# Design review: a nanobody against plant glucose-1-phosphate adenylyltransferase

The starting design was a 126-residue nanobody, modelled with CDR2 and CDR3 against a loop-rich face of a plant glucose-1-phosphate adenylyltransferase.

Target sequence: MGADYYETEADKRFLAAKGSVPIGIGRNSHIKRAIVDKNARIGENVKIINSDNVQEAARETQGYFIKSGIVTVIKDALIPSGTVI

Starting design: EVQLQASGGGLVQAGGSLRLSCAASGRTSSITVMAWFRQAPGKEREFVTAIEVSGSLTSYTDSVKGRFTISRDNAKNTVYLEMNSLKPEDTAVYYCATVTRTTVFRVTDLGAWDYWGQGTQVTVSS

This is the structural model for those sequences.
Amino acid sequence: MGADYYETEADKRFLAAKGSVPIGIGRNSHIKRAIVDKNARIGENVKIINSDNVQEAARETQGYFIKSGIVTVIKDALIPSGTVI
Amino acid sequence: EVQLQASGGGLVQAGGSLRLSCAASGRTSSITVMAWFRQAPGKEREFVTAIEVSGSLTSYTDSVKGRFTISRDNAKNTVYLEMNSLKPEDTAVYYCATVTRTTVFRVTDLGAWDYWGQGTQVTVSS
Repeated sequence: MGADYYETEADKRFLAAKGSVPIGIGRNSHIKRAIVDKNARIGENVKIINSDNVQEAARETQGYFIKSGIVTVIKDALIPSGTVI
Repeated sequence: EVQLQASGGGLVQAGGSLRLSCAASGRTSSITVMAWFRQAPGKEREFVTAIEVSGSLTSYTDSVKGRFTISRDNAKNTVYLEMNSLKPEDTAVYYCATVTRTTVFRVTDLGAWDYWGQGTQVTVSS
């Protein structure tokens, strides 16, 4: 229950409208094919787009990982404004 | 080097309010996120809230959402914690902390925070 999946940029507002725990996604952020924990916080002008199509990355100590090309942002992660993943 | 001075603690009855301040000095232009932590007697230090210095991002632990509000005054290099509807469970020493990095990190990881203040005591009586 603690994570949302984003398939396209249009998906990022869907779960907030359904009364889920607010996702702190800042203005002008673009999130594609990613799972974002509802307790994660994402700043402004963030791109989570995996443009290099990385299939696997172990970044759990920083608050995210990539499995099968999908970025998962885990709970308590803070993604500063301007970050590109 | 960054120095942090937390203030504004005190004794308050349950249901009351307090405002804490954390003033930063030194190389403050490198600060990217400021936060409040708290430590109750016999417990580990825990994350309370954080705010980006030059963005709109805030983060709160679940137990304080709706009751606590973090804000900043960048001209004074100061963050504030408005604490409302205080409960005895909020009794703790409150510490401020900062990071000077621009990478993704987990707010609950105490080792991720670069500088710490000495703390201010908040006591909530029933």

All structures and effects on binding described here came from computation, not experiment. Numbering is sequential along each chain, without an antibody scheme.

Target L78 lay at the centre, surrounded by binder V33, L57, F105 and V107. In CDR3, F105 made backbone-to-backbone hydrogen bonds with target Q62 and L78, as did V107 with target D76. In CDR2, E52 hydrogen-bonded to target S81, and S56 to target E44. Framework K65 sat near the like charge of target R41. This design was the first reference, the running best against which substitutions were judged.

## Round 1: G55S/L57A/V107P

In the G55S/L57A/V107P variant, predicted recognition of the target was far poorer than in the reference, and no reliable pose emerged. Binder L57 had packed against target R41, I42, G43 and L78, which alanine could hardly span. Proline also removed the backbone NH at 107, beside target D76. Either loss could have mattered.

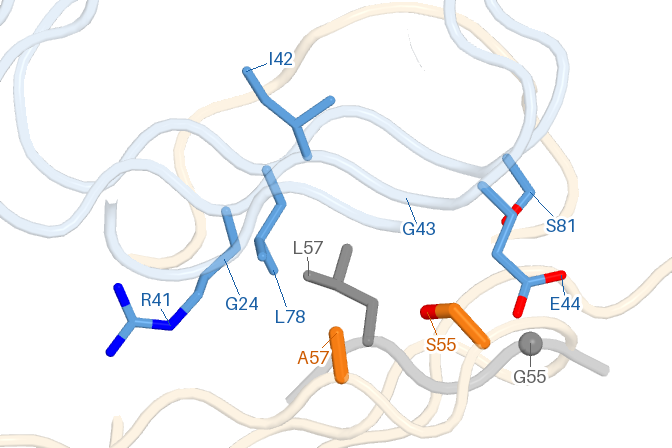
L57A and G55S near target R41, G43, L78 and S81, with old side chains gray, new ones orange and target residues blue. The close-ups each come from a single predicted structure, whose polar contacts are dashed; only those that persist from model to model count as bonds in the text.

## Round 2: L57A/T103E

For the L57A/T103E variant, predicted affinity declined sharply, and the binder could not be placed with confidence. Binder T103 had only grazed target L78 and P80. The shortened residue 57 was again a suspect, although the added charge could not be excluded.

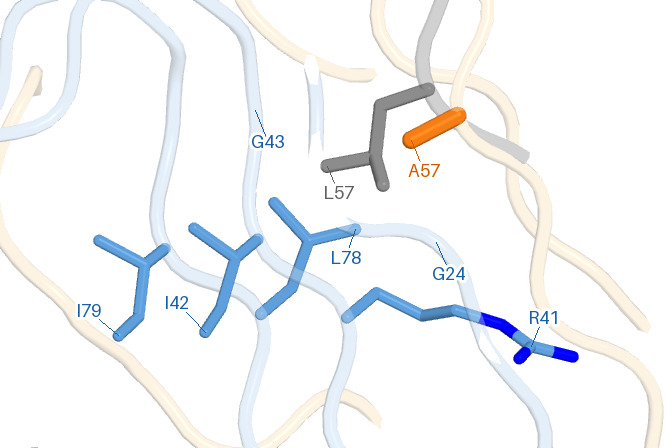
L57A beside target R41, I42, G43 and L78.

## Round 3: L57Y/S59K/T103N

L57Y/S59K/T103N amounted to a large downgrade to predicted binding, leaving the pose uncertain. Binder S59 had rested against target R41, where lysine might be repelled, and tyrosine may have been too bulky for the space at 57.

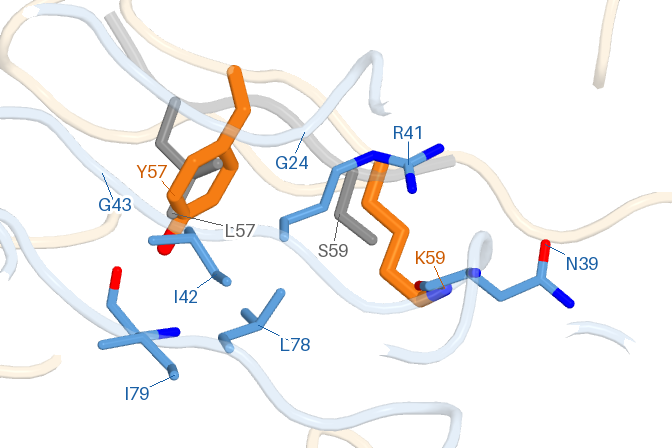
L57Y and S59K near target N39, R41 and L78.

## Round 4: G55S/F105R/R106P

Following G55S/F105R/R106P, the modelled complex showed severely impaired binding and no dependable arrangement. Arginine brought charge where binder F105 had covered hydrophobic target L78. Proline, replacing R106 against target G63, may have distorted the hydrogen-bonded CDR3 backbone.

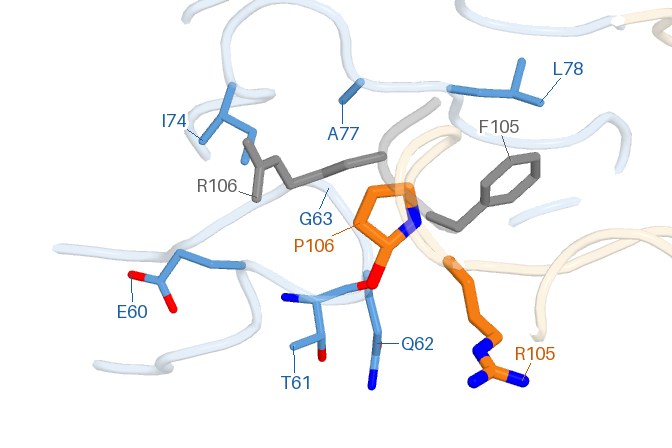
R106P and F105R near target Q62, G63 and L78.

## Round 5: S56K/L57Y/T58L

Swapping in S56K/L57Y/T58L left a much weaker predicted binder, with no credible pose. Lysine might have complemented target E44, the hydrogen-bond partner of binder S56, but any benefit was hidden. Replacement of binder L57 seemed a likelier cause than that of T58, which had scarcely reached target R41.

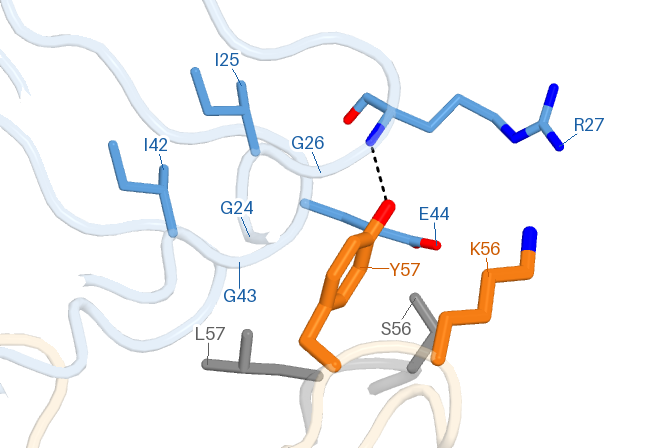
L57Y and S56K near target I25, I42 and E44.

## Round 6: G55N/T58D/F105Y

In the G55N/T58D/F105Y variant, computed recognition was far poorer, and the placement was unresolved. Of the replaced residues, only F105 had made substantial contact. A hydroxyl on its ring may have been unwelcome near target L78, but the CDR2 substitutions could also have altered their loop.

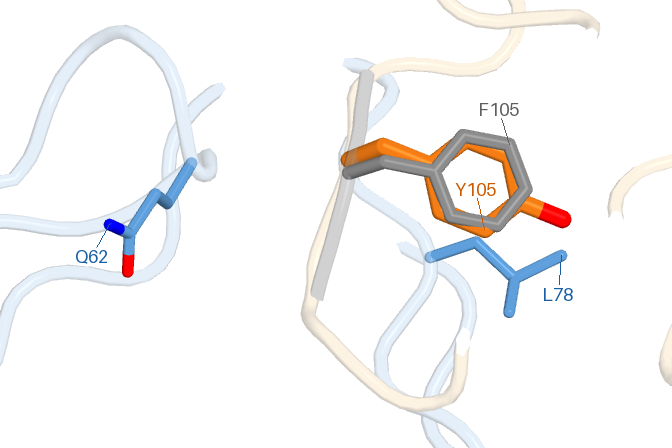
F105Y beside target Q62 and L78.

## Round 7: G55E/T103D/R106S

For the G55E/T103D/R106S variant, predicted affinity fell steeply, without a trustworthy pose. Serine offered less packing surface than binder R106 had presented to target G63. The shift toward negative charge may also have been unsuitable near target E44 and D76.

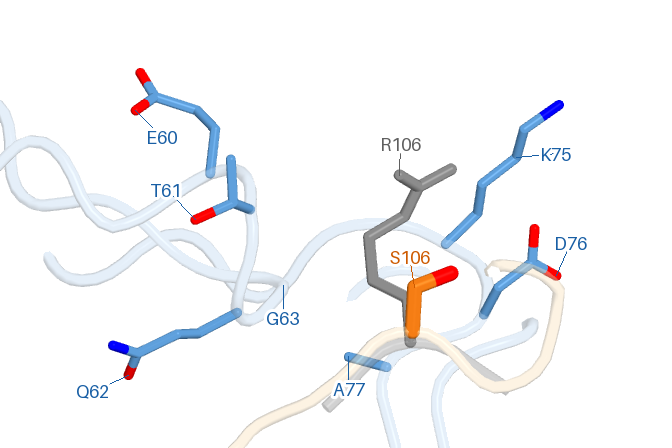
R106S laid onto the reference pose, near target Q62, G63 and D76.

## Round 8: V104A/R106L

V104A/R106L was an upgrade to predicted binding and became the reference. Binder L106 kept the contact with target G63 and added I74 and A77. Binder A104 retained target I79 but gave up Y64, and binder F105 lost its backbone bond to target Q62. The new hydrophobic packing plausibly outweighed these losses, though neither substitution was tested alone.

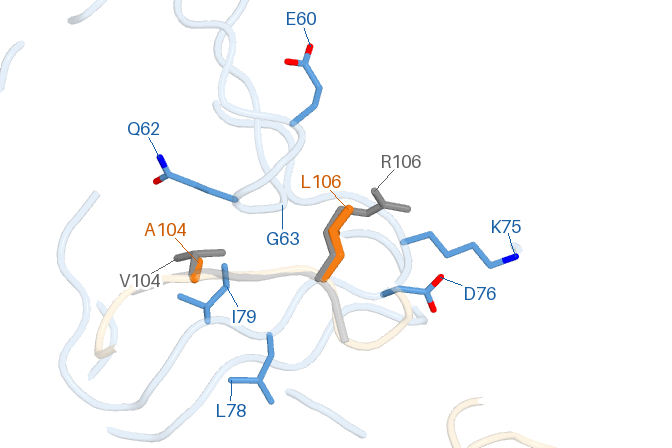
R106L and V104A near target Q62, G63 and I79.

## Round 9: E52Q/S56D

Following E52Q/S56D, the complex showed impaired predicted binding. Binder Q52 packed against target L78 and kept the bond to the S81 backbone, but lost the one to its side chain. Binder D56 no longer engaged target E44, perhaps through repulsion, and binder L57 lost target R41, I42 and L78. Added hydrogen bonds from binder S54, T102 and F105 to target E44, T83 and Q62, respectively, did not compensate.

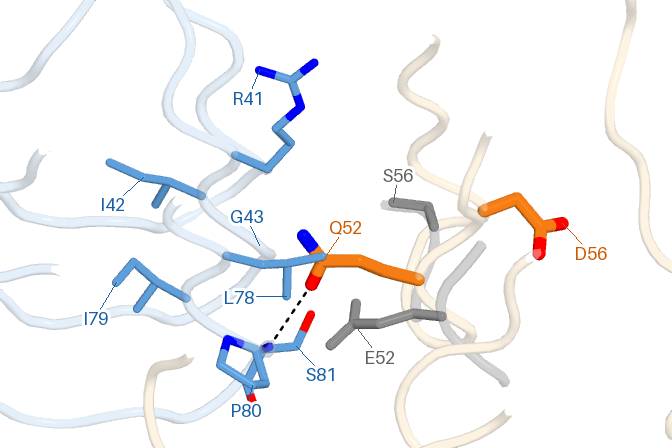
E52Q and S56D near target G43, L78 and S81.

## Round 10: E52K/S59N/F105R

Swapping in E52K/S59N/F105R gave a binder predicted to be far weaker, with no settled placement. Charge reversal at 52 probably disrupted the hydrogen bonds to target S81, while arginine again replaced the ring against target L78.

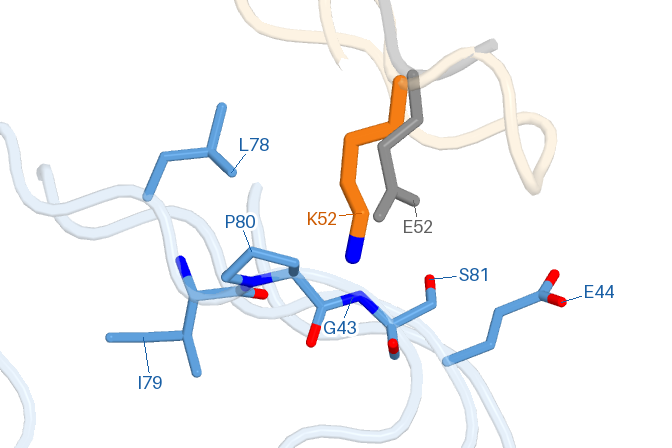
E52K laid onto the reference pose, near target P80 and S81.

## Round 11: T102G/L106F

In the T102G/L106F variant, predicted recognition was much poorer, and no convincing complex formed. Phenylalanine may have overfilled the space binder L106 occupied among target G63, I74 and A77. Alternatively, glycine at the lightly contacting position 102 may have loosened CDR3.

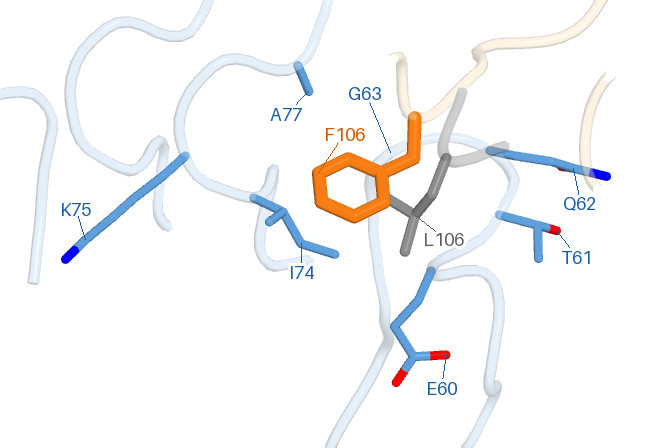
L106F beside target G63, I74 and A77.

## Round 12: S54K/T58I/S59Q

For the S54K/T58I/S59Q variant, predicted affinity improved, and all three substitutions were carried forward. Binder Q59 still lay against target R41 and now hydrogen-bonded to the backbone of target N39. Binder K54 made no persistent contact, and I58 only brushed target R41. Glutamine's longer reach was therefore the most visible explanation, though not an isolated one.

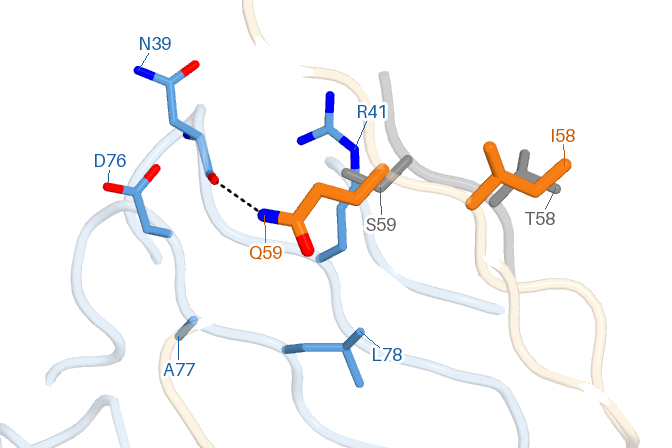
S59Q and T58I near target N39 and R41.

## Round 13: G55S/A104S

G55S/A104S was a major downgrade to computed binding, with the pose left in doubt. Serine introduced a hydroxyl where binder A104 had met hydrophobic target I79, while binder G55 had hardly touched target S81. These contacts did not readily explain so large an effect.

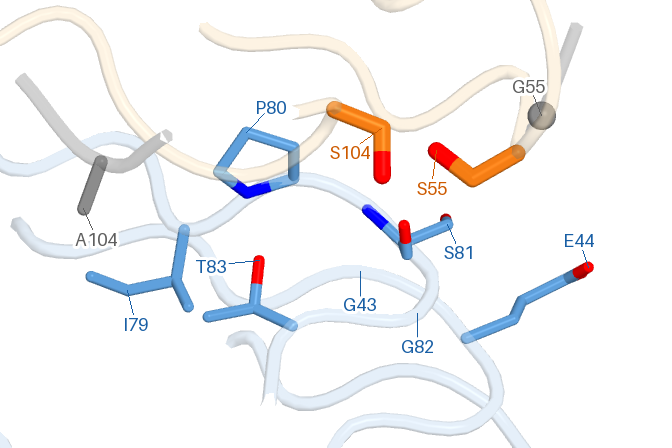
A104S and G55S laid onto the reference pose, near target E44, I79 and S81.

## Round 14: T103P/F105L

Following T103P/F105L, modelled binding was greatly impaired, and no clear pose remained. In the current reference, binder F105 packed against target L78 and made backbone bonds to both target Q62 and L78. Leucine may have covered that surface less well, or proline may have bent the approaching loop.

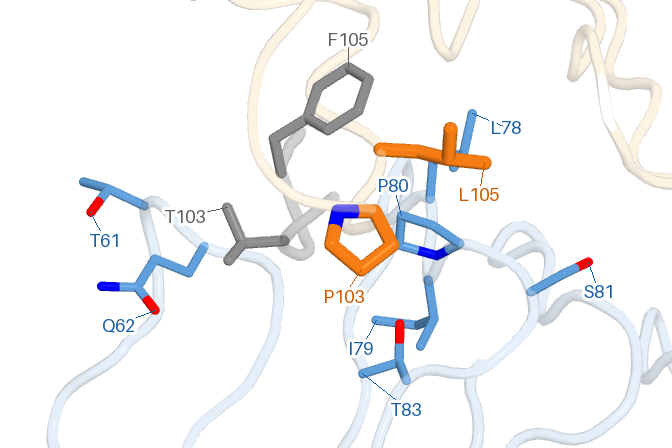
F105L and T103P laid onto the reference pose, near target Q62, L78 and P80.

## Round 15: S56T/L57Y/A104V

Swapping in S56T/L57Y/A104V left a far weaker predicted binder that could not be reliably positioned. Valine at 104 had been accommodated against target I79 at the start, and threonine preserved a hydroxyl for target E44. Suspicion thus fell mainly on tyrosine at 57.

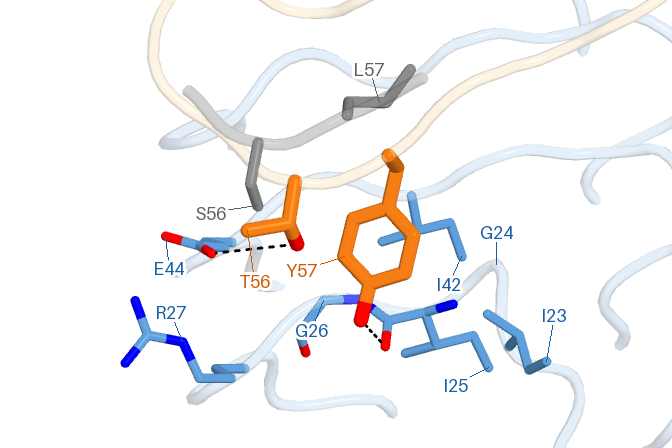
L57Y and S56T near target I25, I42 and E44.

## Round 16: G55S/I58S/T103G

In the G55S/I58S/T103G variant, predicted recognition improved, making it the reference. Binder S55 packed against target G43 and E44, the S58 backbone hydrogen-bonded to target R41, and binder G103 stayed peripheral.

Neighbouring CDR2 contacts shifted too. K54 reached target S81, Q59 bonded to the backbone of target A77, L57 exchanged target R41 and I42 for I25, and S56 lost its bond to target E44. The gain may have come from this collective resettling. G55S had also appeared in three much poorer variants, so its companions evidently mattered.

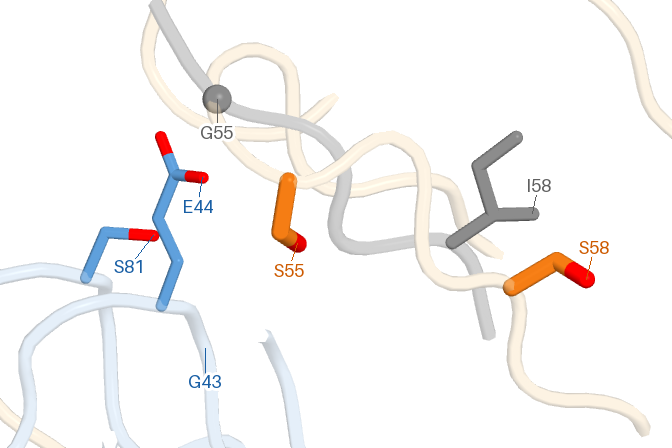
G55S and I58S with target G43, E44 and S81.

## Round 17: A104Y/F105L/V107R

For the A104Y/F105L/V107R variant, predicted affinity dropped heavily, and the binding geometry was undetermined. Tyrosine may have crowded target Q62 and I79, while the other substitutions replaced two side chains that had enclosed target L78, one with a charged residue.

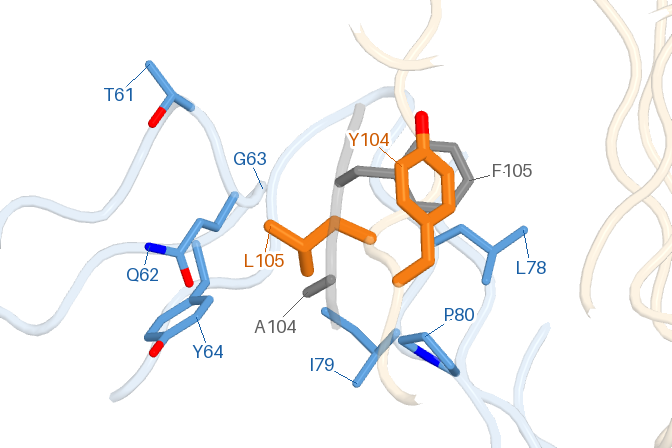
F105L and A104Y laid onto the reference pose, near target Q62, L78 and I79.

## The final design and what the target wants

The round 16 design was the best overall, with a confidently modelled interface and far better predicted binding than the start. It carried S54K/G55S/T58S/S59Q/T103G/V104A/R106L.

Final design: EVQLQASGGGLVQAGGSLRLSCAASGRTSSITVMAWFRQAPGKEREFVTAIEVKSSLSQYTDSVKGRFTISRDNAKNTVYLEMNSLKPEDTAVYYCATVTRTGAFLVTDLGAWDYWGQGTQVTVSS

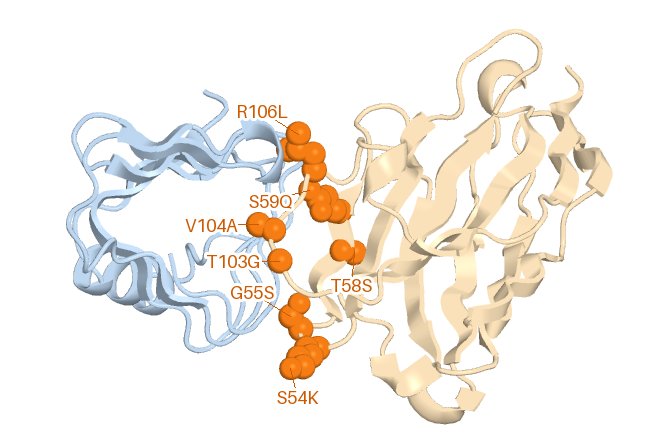
The final complex, with the target pale blue, the binder pale orange and side chains that differ from the start as orange spheres.

The predictions favored a CDR3 backbone hydrogen-bonded to target Q62, D76 and L78, with hydrophobic binder V33, F105 and V107 gathered around target L78. Beside that core, they favored a small nonpolar residue at 104 against target I79, together with leucine at 106 against target I74 and A77. In CDR2, they favored glutamate at 52 for target S81, leucine at 57, and glutamine at 59 to reach the target backbone. Serines at 55 and 58 suited the site in combination with G103.

The predictions disfavored every variant that replaced binder E52, S56, L57, F105 or V107, or put proline into CDR3. Aromatic bulk at 104 or 106 also accompanied large predicted losses. Because substitutions always came in groups, these cautions rested on combinations, with the most repeated evidence for keeping L57 and F105.